A nanobody against a Helicobacter CinA C-terminal domain-containing protein

The target is the CinA C-terminal domain-containing protein of an unclassified Helicobacter: MREDLSKIVIEIFKKSNQTLSIAESCTGGLLSYQFTKISGASNVFVGSVVSYQNLAKMKILGVKKELLDLYSPYSNEVIEAMLQGIMNLTDSTFGLATSGLASGSNFRDIKVGDVFIGFKERNKDSIIIKKEFKGSREEVQLSASNVAIELLYNNIDKKY

The starting nanobody, numbered sequentially along its chain: QVQLQESGGGLVQPGGSLRLSCAASGSTIRNYLVGWYRQAPGKQREPVAISSIRARPAYAEPVKGRFTISRDNAQNKVYLQMNSLKPEDTAVYYCWLYNIRISKESWGQGTQVTVSS

Here is the predicted structure of the unmutated complex.
């Protein structure tokens, strides 16, 4: 994880009075950590949920069971629900979400290393991408976290 | 407030087809997830087919390849084309809309589908 992008986002959001919340699954808290390790993060980062199992997605983030069953946890539809869930809980102006297979066995048409990553600004359409990472479980988790931060950085207003 | 009205149910022989329609009023369905659920006698209501906001369909395993969900955002309608019907498909079928942003669902009154000789 490159510390400079997370730090840059925190500085931008501090100046613009923007806030961030994160709904993680396969990244396990690693994505959230990339913000909380930076001094001053509490001015920007509201909080996060690690919704590792489907039950947590349902109970904490309000993801409908039928979305998980029919689209699977590894889908644009579940990422959208996770983004809406975390931003509703925290009232943040921005959100990130991750869900995918860091290791183990393939699931339907989703292969090990596939991760869906979502970005949302309040009142705007979400941006959701699927990435196919290689490597160990930990390498996939880190790569997905890096891409999520890049997605956020690339889609926010940098002028203040 | 969204109001939903289903139509198209009825009695059909095994192997037959039916097309269910759901008319929505009170709001555009453009920004909703839409779907169909069913409830067979003595069973819990279960999802059959969902179409996402971006109109991507998903199906329960027992109906894959036989049922097709579609949506017409301009006419505010949701459809379920049911082919190769089996006695196991006998149920009350409900139209469903879900506003994901506010976590609010709306249900129709249901339409009976009976598959019998």
């Amino acid at each position: 994880m490159r510390e400079d992008l997370s730090k840059i986002v925190i500085e931008i959001f501090k100046k613009s009075n923007q806030t961030l919340s994160i709904a993680e699954s396969c990244t396990g808290g690693l994505l959230s950590y990339q913000f909380t390790k930076i001094s001053g993060a509490s001015n920007v980062f509201v909080g996060s949920v690690v919704s590792y199992q489907n039950l947590a997605k349902m109970k904490i983030l309000g993801v409908k069971k039928e979305l998980l069953d029919l689209y699977s946890p590894y889908s644009n539809e579940v990422i959208e629900a996770m983004l809406q869930g975390i931003m509703n809980l925290t009232d943040s102006t921005f959100g990130l979400a991750t869900s995918g297979l860091a290791s183990g066995s393939n699931f339907r048409d989703i292969k090990v290393g596939d991760v869906f990553i979502g970005f949302k600004e309040r009142n705007k359409d979400s941006i959701i991408i699927k990435k196919e990472f290689k490597g160990s479980r930990e390498e996939v988790q880190l790569s997905a976290s890096n891409v999520a931060i890049e997605l956020l950085y690339n889609n926010i207003d940098k002028k203040y | 407030q969204v109001q939903l009205q289903e139509s198209g149910g009825g009695l059909v022989q095994p192997g037959g087809s039916l097309r269910l329609s759901c008319a929505a009023s009170g709001s555009t369905i453009r920004n909703y997830l839409v779907g169909w659920y069913r409830q067979a006698p003595g069973k819990q209501r279960e999802p059959v087919a969902i179409s996402s906001i971006r109109a991507r369909p998903a199906y329960a395993e027992p109906v894959k390849g036989r049922f097709t969900i579609s949506r017409d955002n301009a006419q505010n309608k949701v459809y379920l084309q049911m082919n190769s019907l089996k006695p196991e498909d006998t149920a009350v079928y409900y139209c469903w809309l879900y506003n994901i942003r506010i976590s609010k669902e709306s249900w129709g009154q249901g339409t009976q589908v009976t598959v019998s000789s």

All structures and binding outcomes here are computed predictions, not measurements.

The first design makes the binder replacements Y59→M/W96→F. Y59, in CDR2, only grazes target L70, and W96, in CDR3, has no steady contact. Modelled with the target, the variant seems a far weaker binder and has no reliable placement. Contacts do not explain this, though either aromatic residue might support the nanobody's own structure. The starting sequence remains the parent, the best design so far.

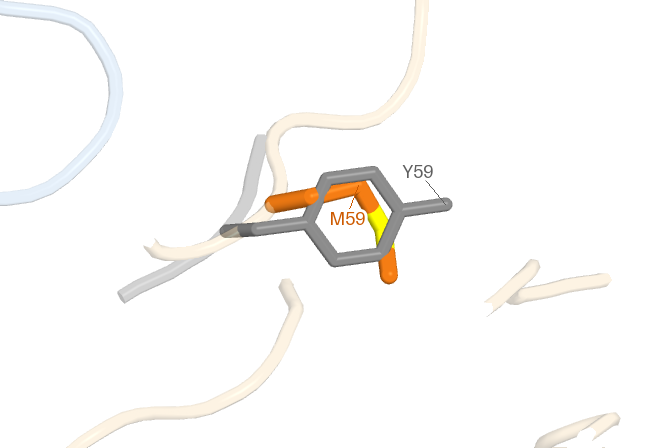
Y59→M, with no target residue near enough to draw; close-ups show old side chains in gray, new ones in orange and target residues in blue. In every panel, a dashed line is a polar contact in that particular model; the text follows the consensus of the predictions, so the two can differ.

Next comes R56→N/I100→L. In CDR2, R56 forms a salt bridge with target E77 and meets Y71 through packing and a backbone hydrogen bond. In CDR3, I100 rests against target E80, A81 and Q84. With these replacements, the predicted hold tightens greatly, and this design becomes the parent. N56 keeps the backbone bond and both touches and hydrogen-bonds E77. L100 contacts A81 and Q84 and gains a backbone hydrogen bond to target N88, while binder I50 leaves target E66. A compact amide may suit E77 better than a long charged chain, but either replacement could be responsible.

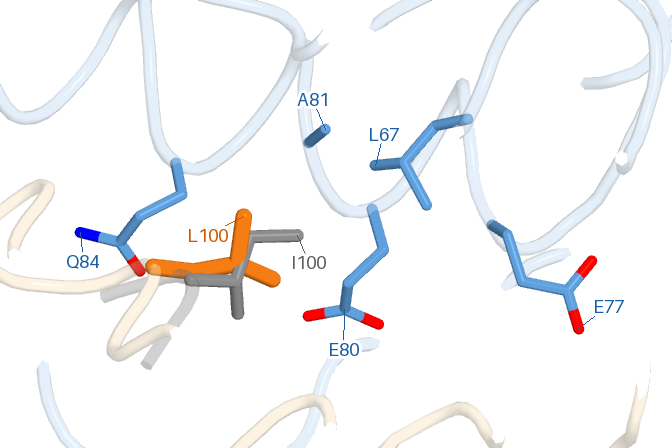
I100→L beside target L67, E77, E80, A81 and Q84.

N56→W/E105→Q changes the asparagine bonded to target Y71 and E77, along with the CDR3 glutamate that pairs with target K64. The combination appears highly detrimental to predicted binding and is dropped. No dependable complex emerges. Tryptophan may crowd a small polar site, and glutamine lacks the charge for a salt bridge.

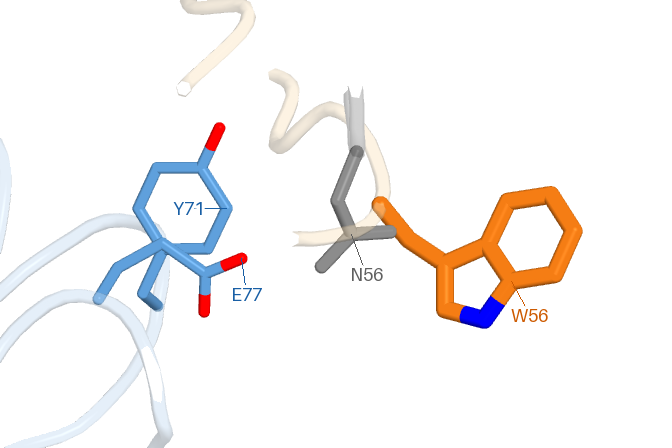
N56→W, laid onto the parent's pose, near target Y71 and E77.

In S52→R/Y59→W, the original CDR2 serine touches target E77 and makes a backbone hydrogen bond to Y71, while the tyrosine brushes target L70. When the pair is introduced, the modelled complex is far weaker, so the parent stays. The binding geometry is uncertain, but either larger side chain could be hard to accommodate.

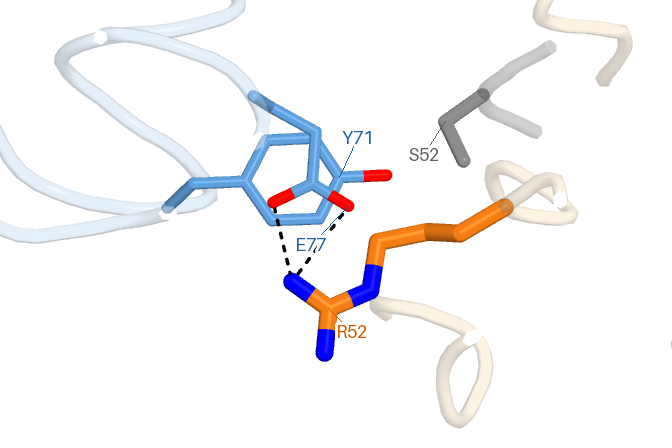
S52→R near target Y71 and E77.

L33→W/R54→P replaces a CDR1 leucine lying against target L67 and a CDR2 arginine hydrogen-bonded to the backbone of target S126. Predicted affinity shows little departure from the parent, which is retained. W33 reaches target E77 and E80 as well as L67, and binder I50, L100 and E105 gain packing, but P54 has no lasting contact. Gains and losses may cancel, or both may be small.

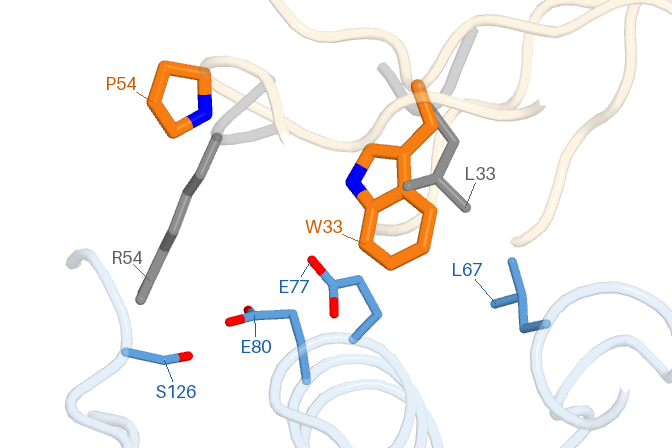
L33→W/R54→P with target L67, E77, E80 and S126.

N56→K alone changes the residue that bonds to target Y71 and E77. In the model, this variant is a much weaker binder, and it is discarded. K56 touches Y71 and keeps that backbone bond, but loses E77 entirely. Opposite charges do not guarantee a salt bridge: the shorter asparagine probably puts its donor where the glutamate can use it.

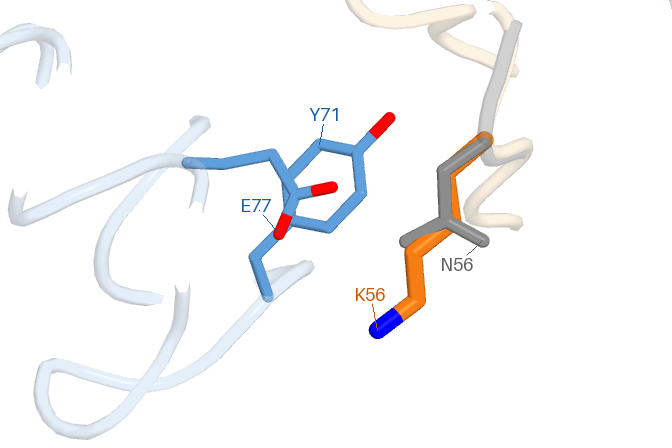
N56→K beside target Y71 and E77.

R54→A/A58→S removes the arginine reaching target S126 and alters a CDR2 alanine nestled against target L70 and Y71. With both, the expected hold loosens sharply, and neither is kept. The model cannot place this binder reliably. One plausible cause is that serine brings a hydroxyl into a snug, nonpolar contact.

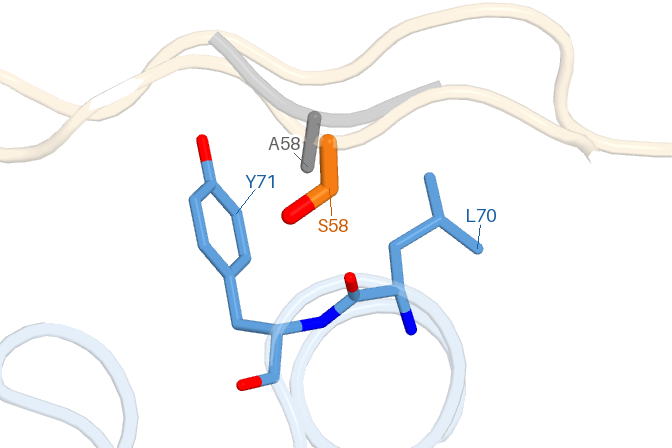
A58→S, laid onto the parent's pose, near target L70 and Y71.

S52→K/L100→I replaces the serine beside target Y71 and E77 and the leucine meeting target A81, Q84 and N88. The pair appears very harmful to computed binding, and the parent stands. No trustworthy arrangement is found. Since the starting design accommodates I100, suspicion falls on lysine, which is long and positive like the arginine tried at 52.

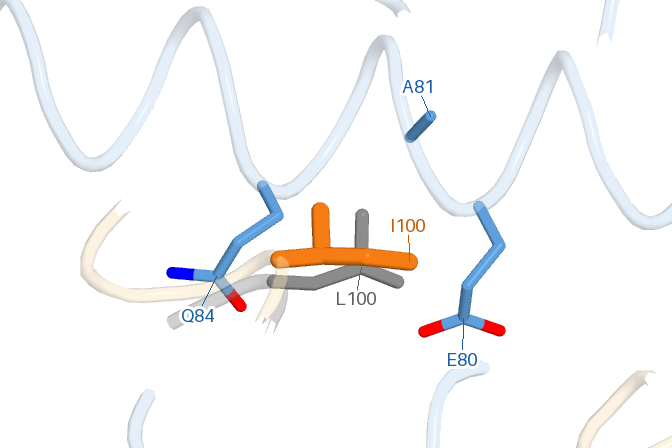
L100→I, laid onto the parent's pose, near target E80, A81 and Q84.

R54→D/L100→I changes that same leucine, now together with the arginine bonded to target S126. When these are introduced, the predicted complex is about as tight, and the parent is unchanged. D54 makes no steady contact, I100 lies against target E80, A81 and Q84, and binder I50 and E105 gain packing. Such tolerance at 54 and 100 suggests that A58→S and S52→K drive the two preceding losses.

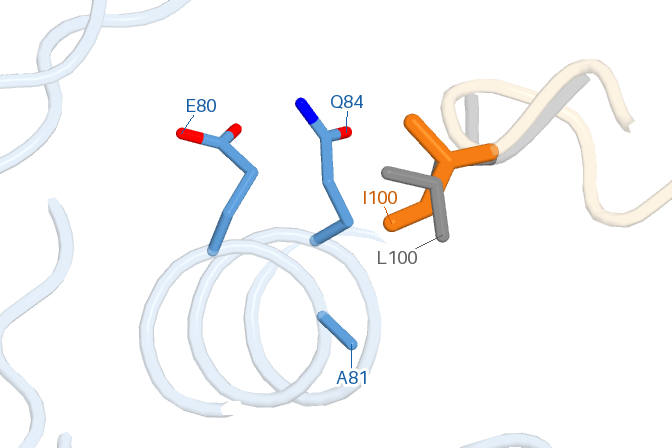
L100→I beside target E80, A81 and Q84.

L33→Y revisits the leucine that touches target L67. Predicted affinity improves, making this design the parent. Y33 keeps L67 and adds target E77, while binder I50, L100 and E105 gain packing against target E66, E80 and K64, respectively. The ring probably fills space that leucine leaves open. Tryptophan makes similar contacts without a net gain, perhaps because of its bulk or the accompanying proline.

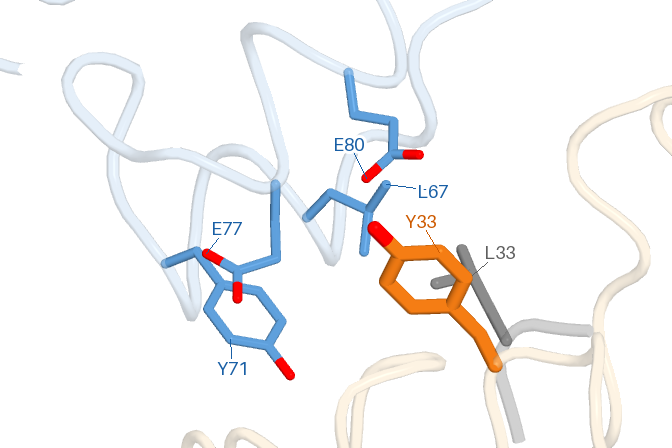
L33→Y among target L67, Y71, E77 and E80.

Y33→D/L100→M exchanges the ring spanning target L67 and E77 and the leucine now against target E80, A81 and Q84. The modelled variant seems a far poorer binder and is set aside. Its position on the target is unresolved. Aspartate likely sacrifices packing and repels the nearby glutamates, although methionine may contribute.

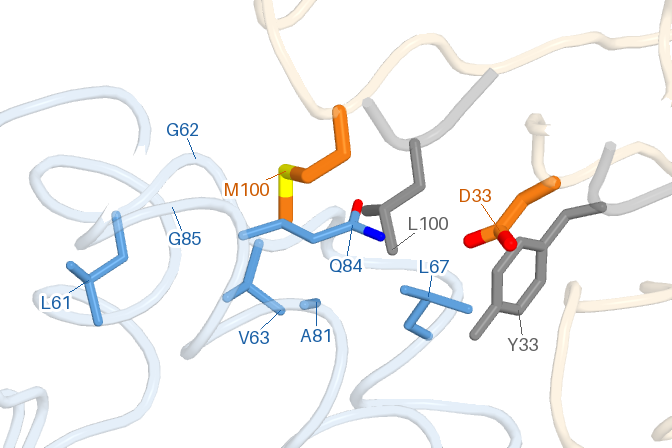
Y33→D/L100→M with target residues including L61, L67, A81 and Q84.

I50→V/A58→P alters two CDR2 residues lying on target L70 and Y71. I50 also touches target E66 and makes a backbone hydrogen bond to Y71. With this pair, the computed hold loosens greatly, so the parent remains. No convincing complex is modelled. Valine may leave a gap, or proline may distort the backbone at this patch.

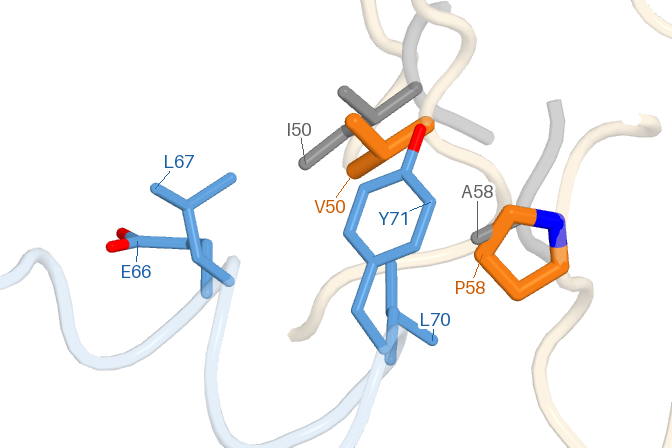
I50→V/A58→P near target E66, L67, L70 and Y71.

S52→N/P57→R replaces the serine contacting target Y71 and E77 and a CDR2 proline that skims Y71. The pair appears inconsequential for predicted binding and is not adopted. N52 keeps serine's contacts and adds a hydrogen bond to E77, binder W96 meets target E66, and R57 stays peripheral. The added contacts leave the flat result unexplained.

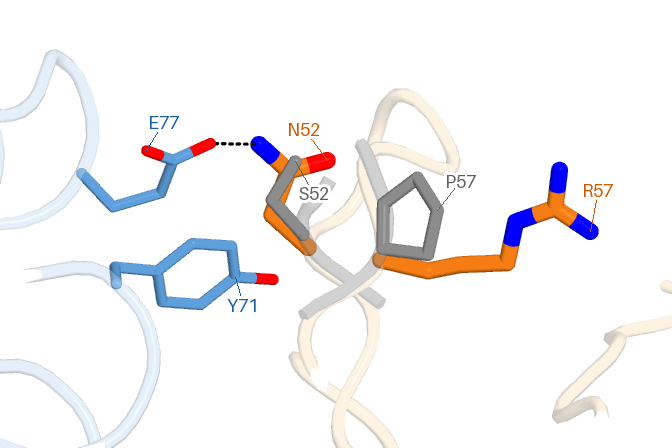
S52→N/P57→R beside target Y71 and E77.

Y33→F removes the hydroxyl from the ring against target L67 and E77. When it is introduced, the modelled complex is about equally tight, and the parent keeps tyrosine. F33 retains both contacts, and binder R54 gains a hydrogen bond to target S126. The ring seems to matter more than its hydroxyl.

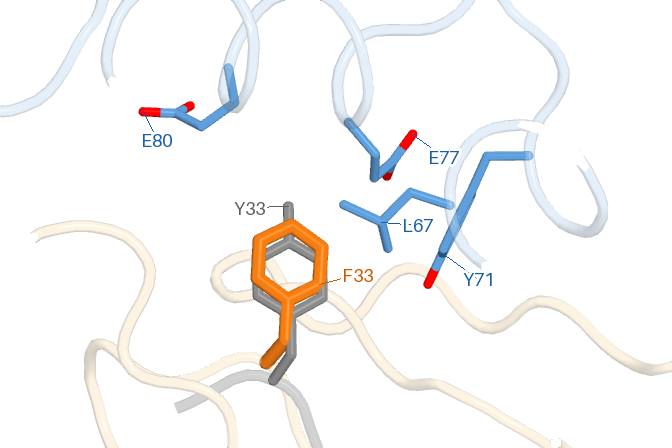
Y33→F among target L67, Y71, E77 and E80.

P57→L changes only the proline at the edge of target Y71. Expected affinity stays close to the parent's, and the replacement is left out. L57 also makes only glancing contact, suggesting that this side chain contributes little.

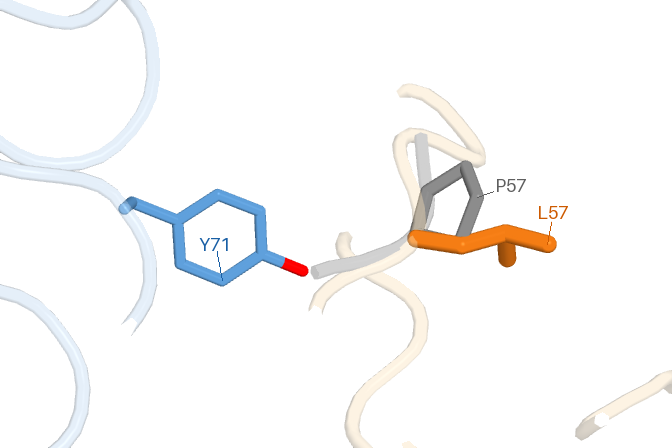
P57→L near target Y71.

S52→N/S103→Q changes the serine beside target Y71 and E77 and a CDR3 serine with no stable target contact. Modelled in complex, the variant seems a stronger binder, and both replacements are kept. N52 again hydrogen-bonds E77, while Q103 hydrogen-bonds target N88 and the backbone of target L61. Binder I50 gains target L67 but loses its backbone bond to Y71; binder W96 gains target E66, and binder E105 loses packing against target K64. Glutamine's longer reach may explain the improvement, since N52 brings no net gain alongside R57, but Q103 is never tested alone.

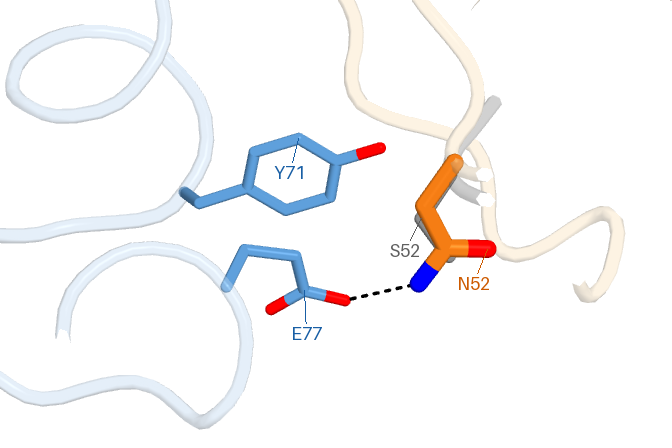
S52→N beside target Y71 and E77.

The best design overall carries L33→Y/S52→N/R56→N/I100→L/S103→Q, has a confidently modelled interface, and is predicted to bind far better than the start: QVQLQESGGGLVQPGGSLRLSCAASGSTIRNYYVGWYRQAPGKQREPVAISNIRANPAYAEPVKGRFTISRDNAQNKVYLQMNSLKPEDTAVYYCWLYNLRIQKESWGQGTQVTVSS

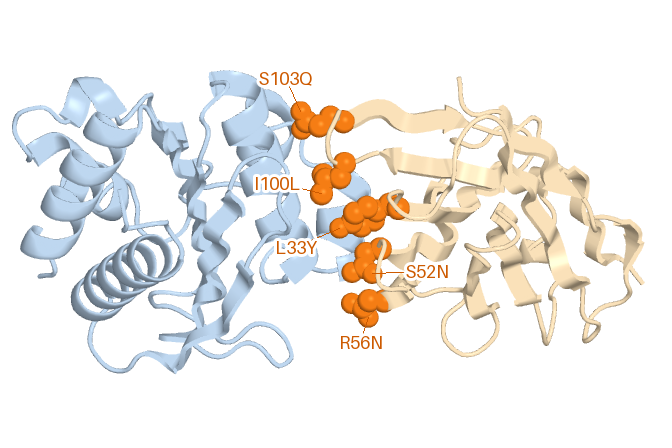
The final complex, with the target pale blue, the binder pale orange and side chains that differ from the start as orange spheres.

On this largely helical target surface, the predictions favor compact hydrogen-bonding residues facing Y71 and E77: asparagine at binder position 56, and asparagine or serine at 52. They favor tyrosine or phenylalanine at 33, spanning target L67 and E77, and keeping nonpolar I50 and A58 against target L70 and Y71. In CDR3, leucine or isoleucine at 100 suits target A81 and Q84, and glutamine at 103 reaches target L61 and N88. The best model also retains binder Y37 and P47 at target E66, binder Y98 and E105 at target K64, and binder R101 at target N88.

Binder positions 54 and 57 appear permissive. The predictions disfavor lysine at 56, despite the acidic surface nearby. Less certainly, because the evidence comes from paired replacements, they discourage long positive side chains at 52, tryptophan at 56, aspartate at 33, serine or proline at 58, and replacing Y59.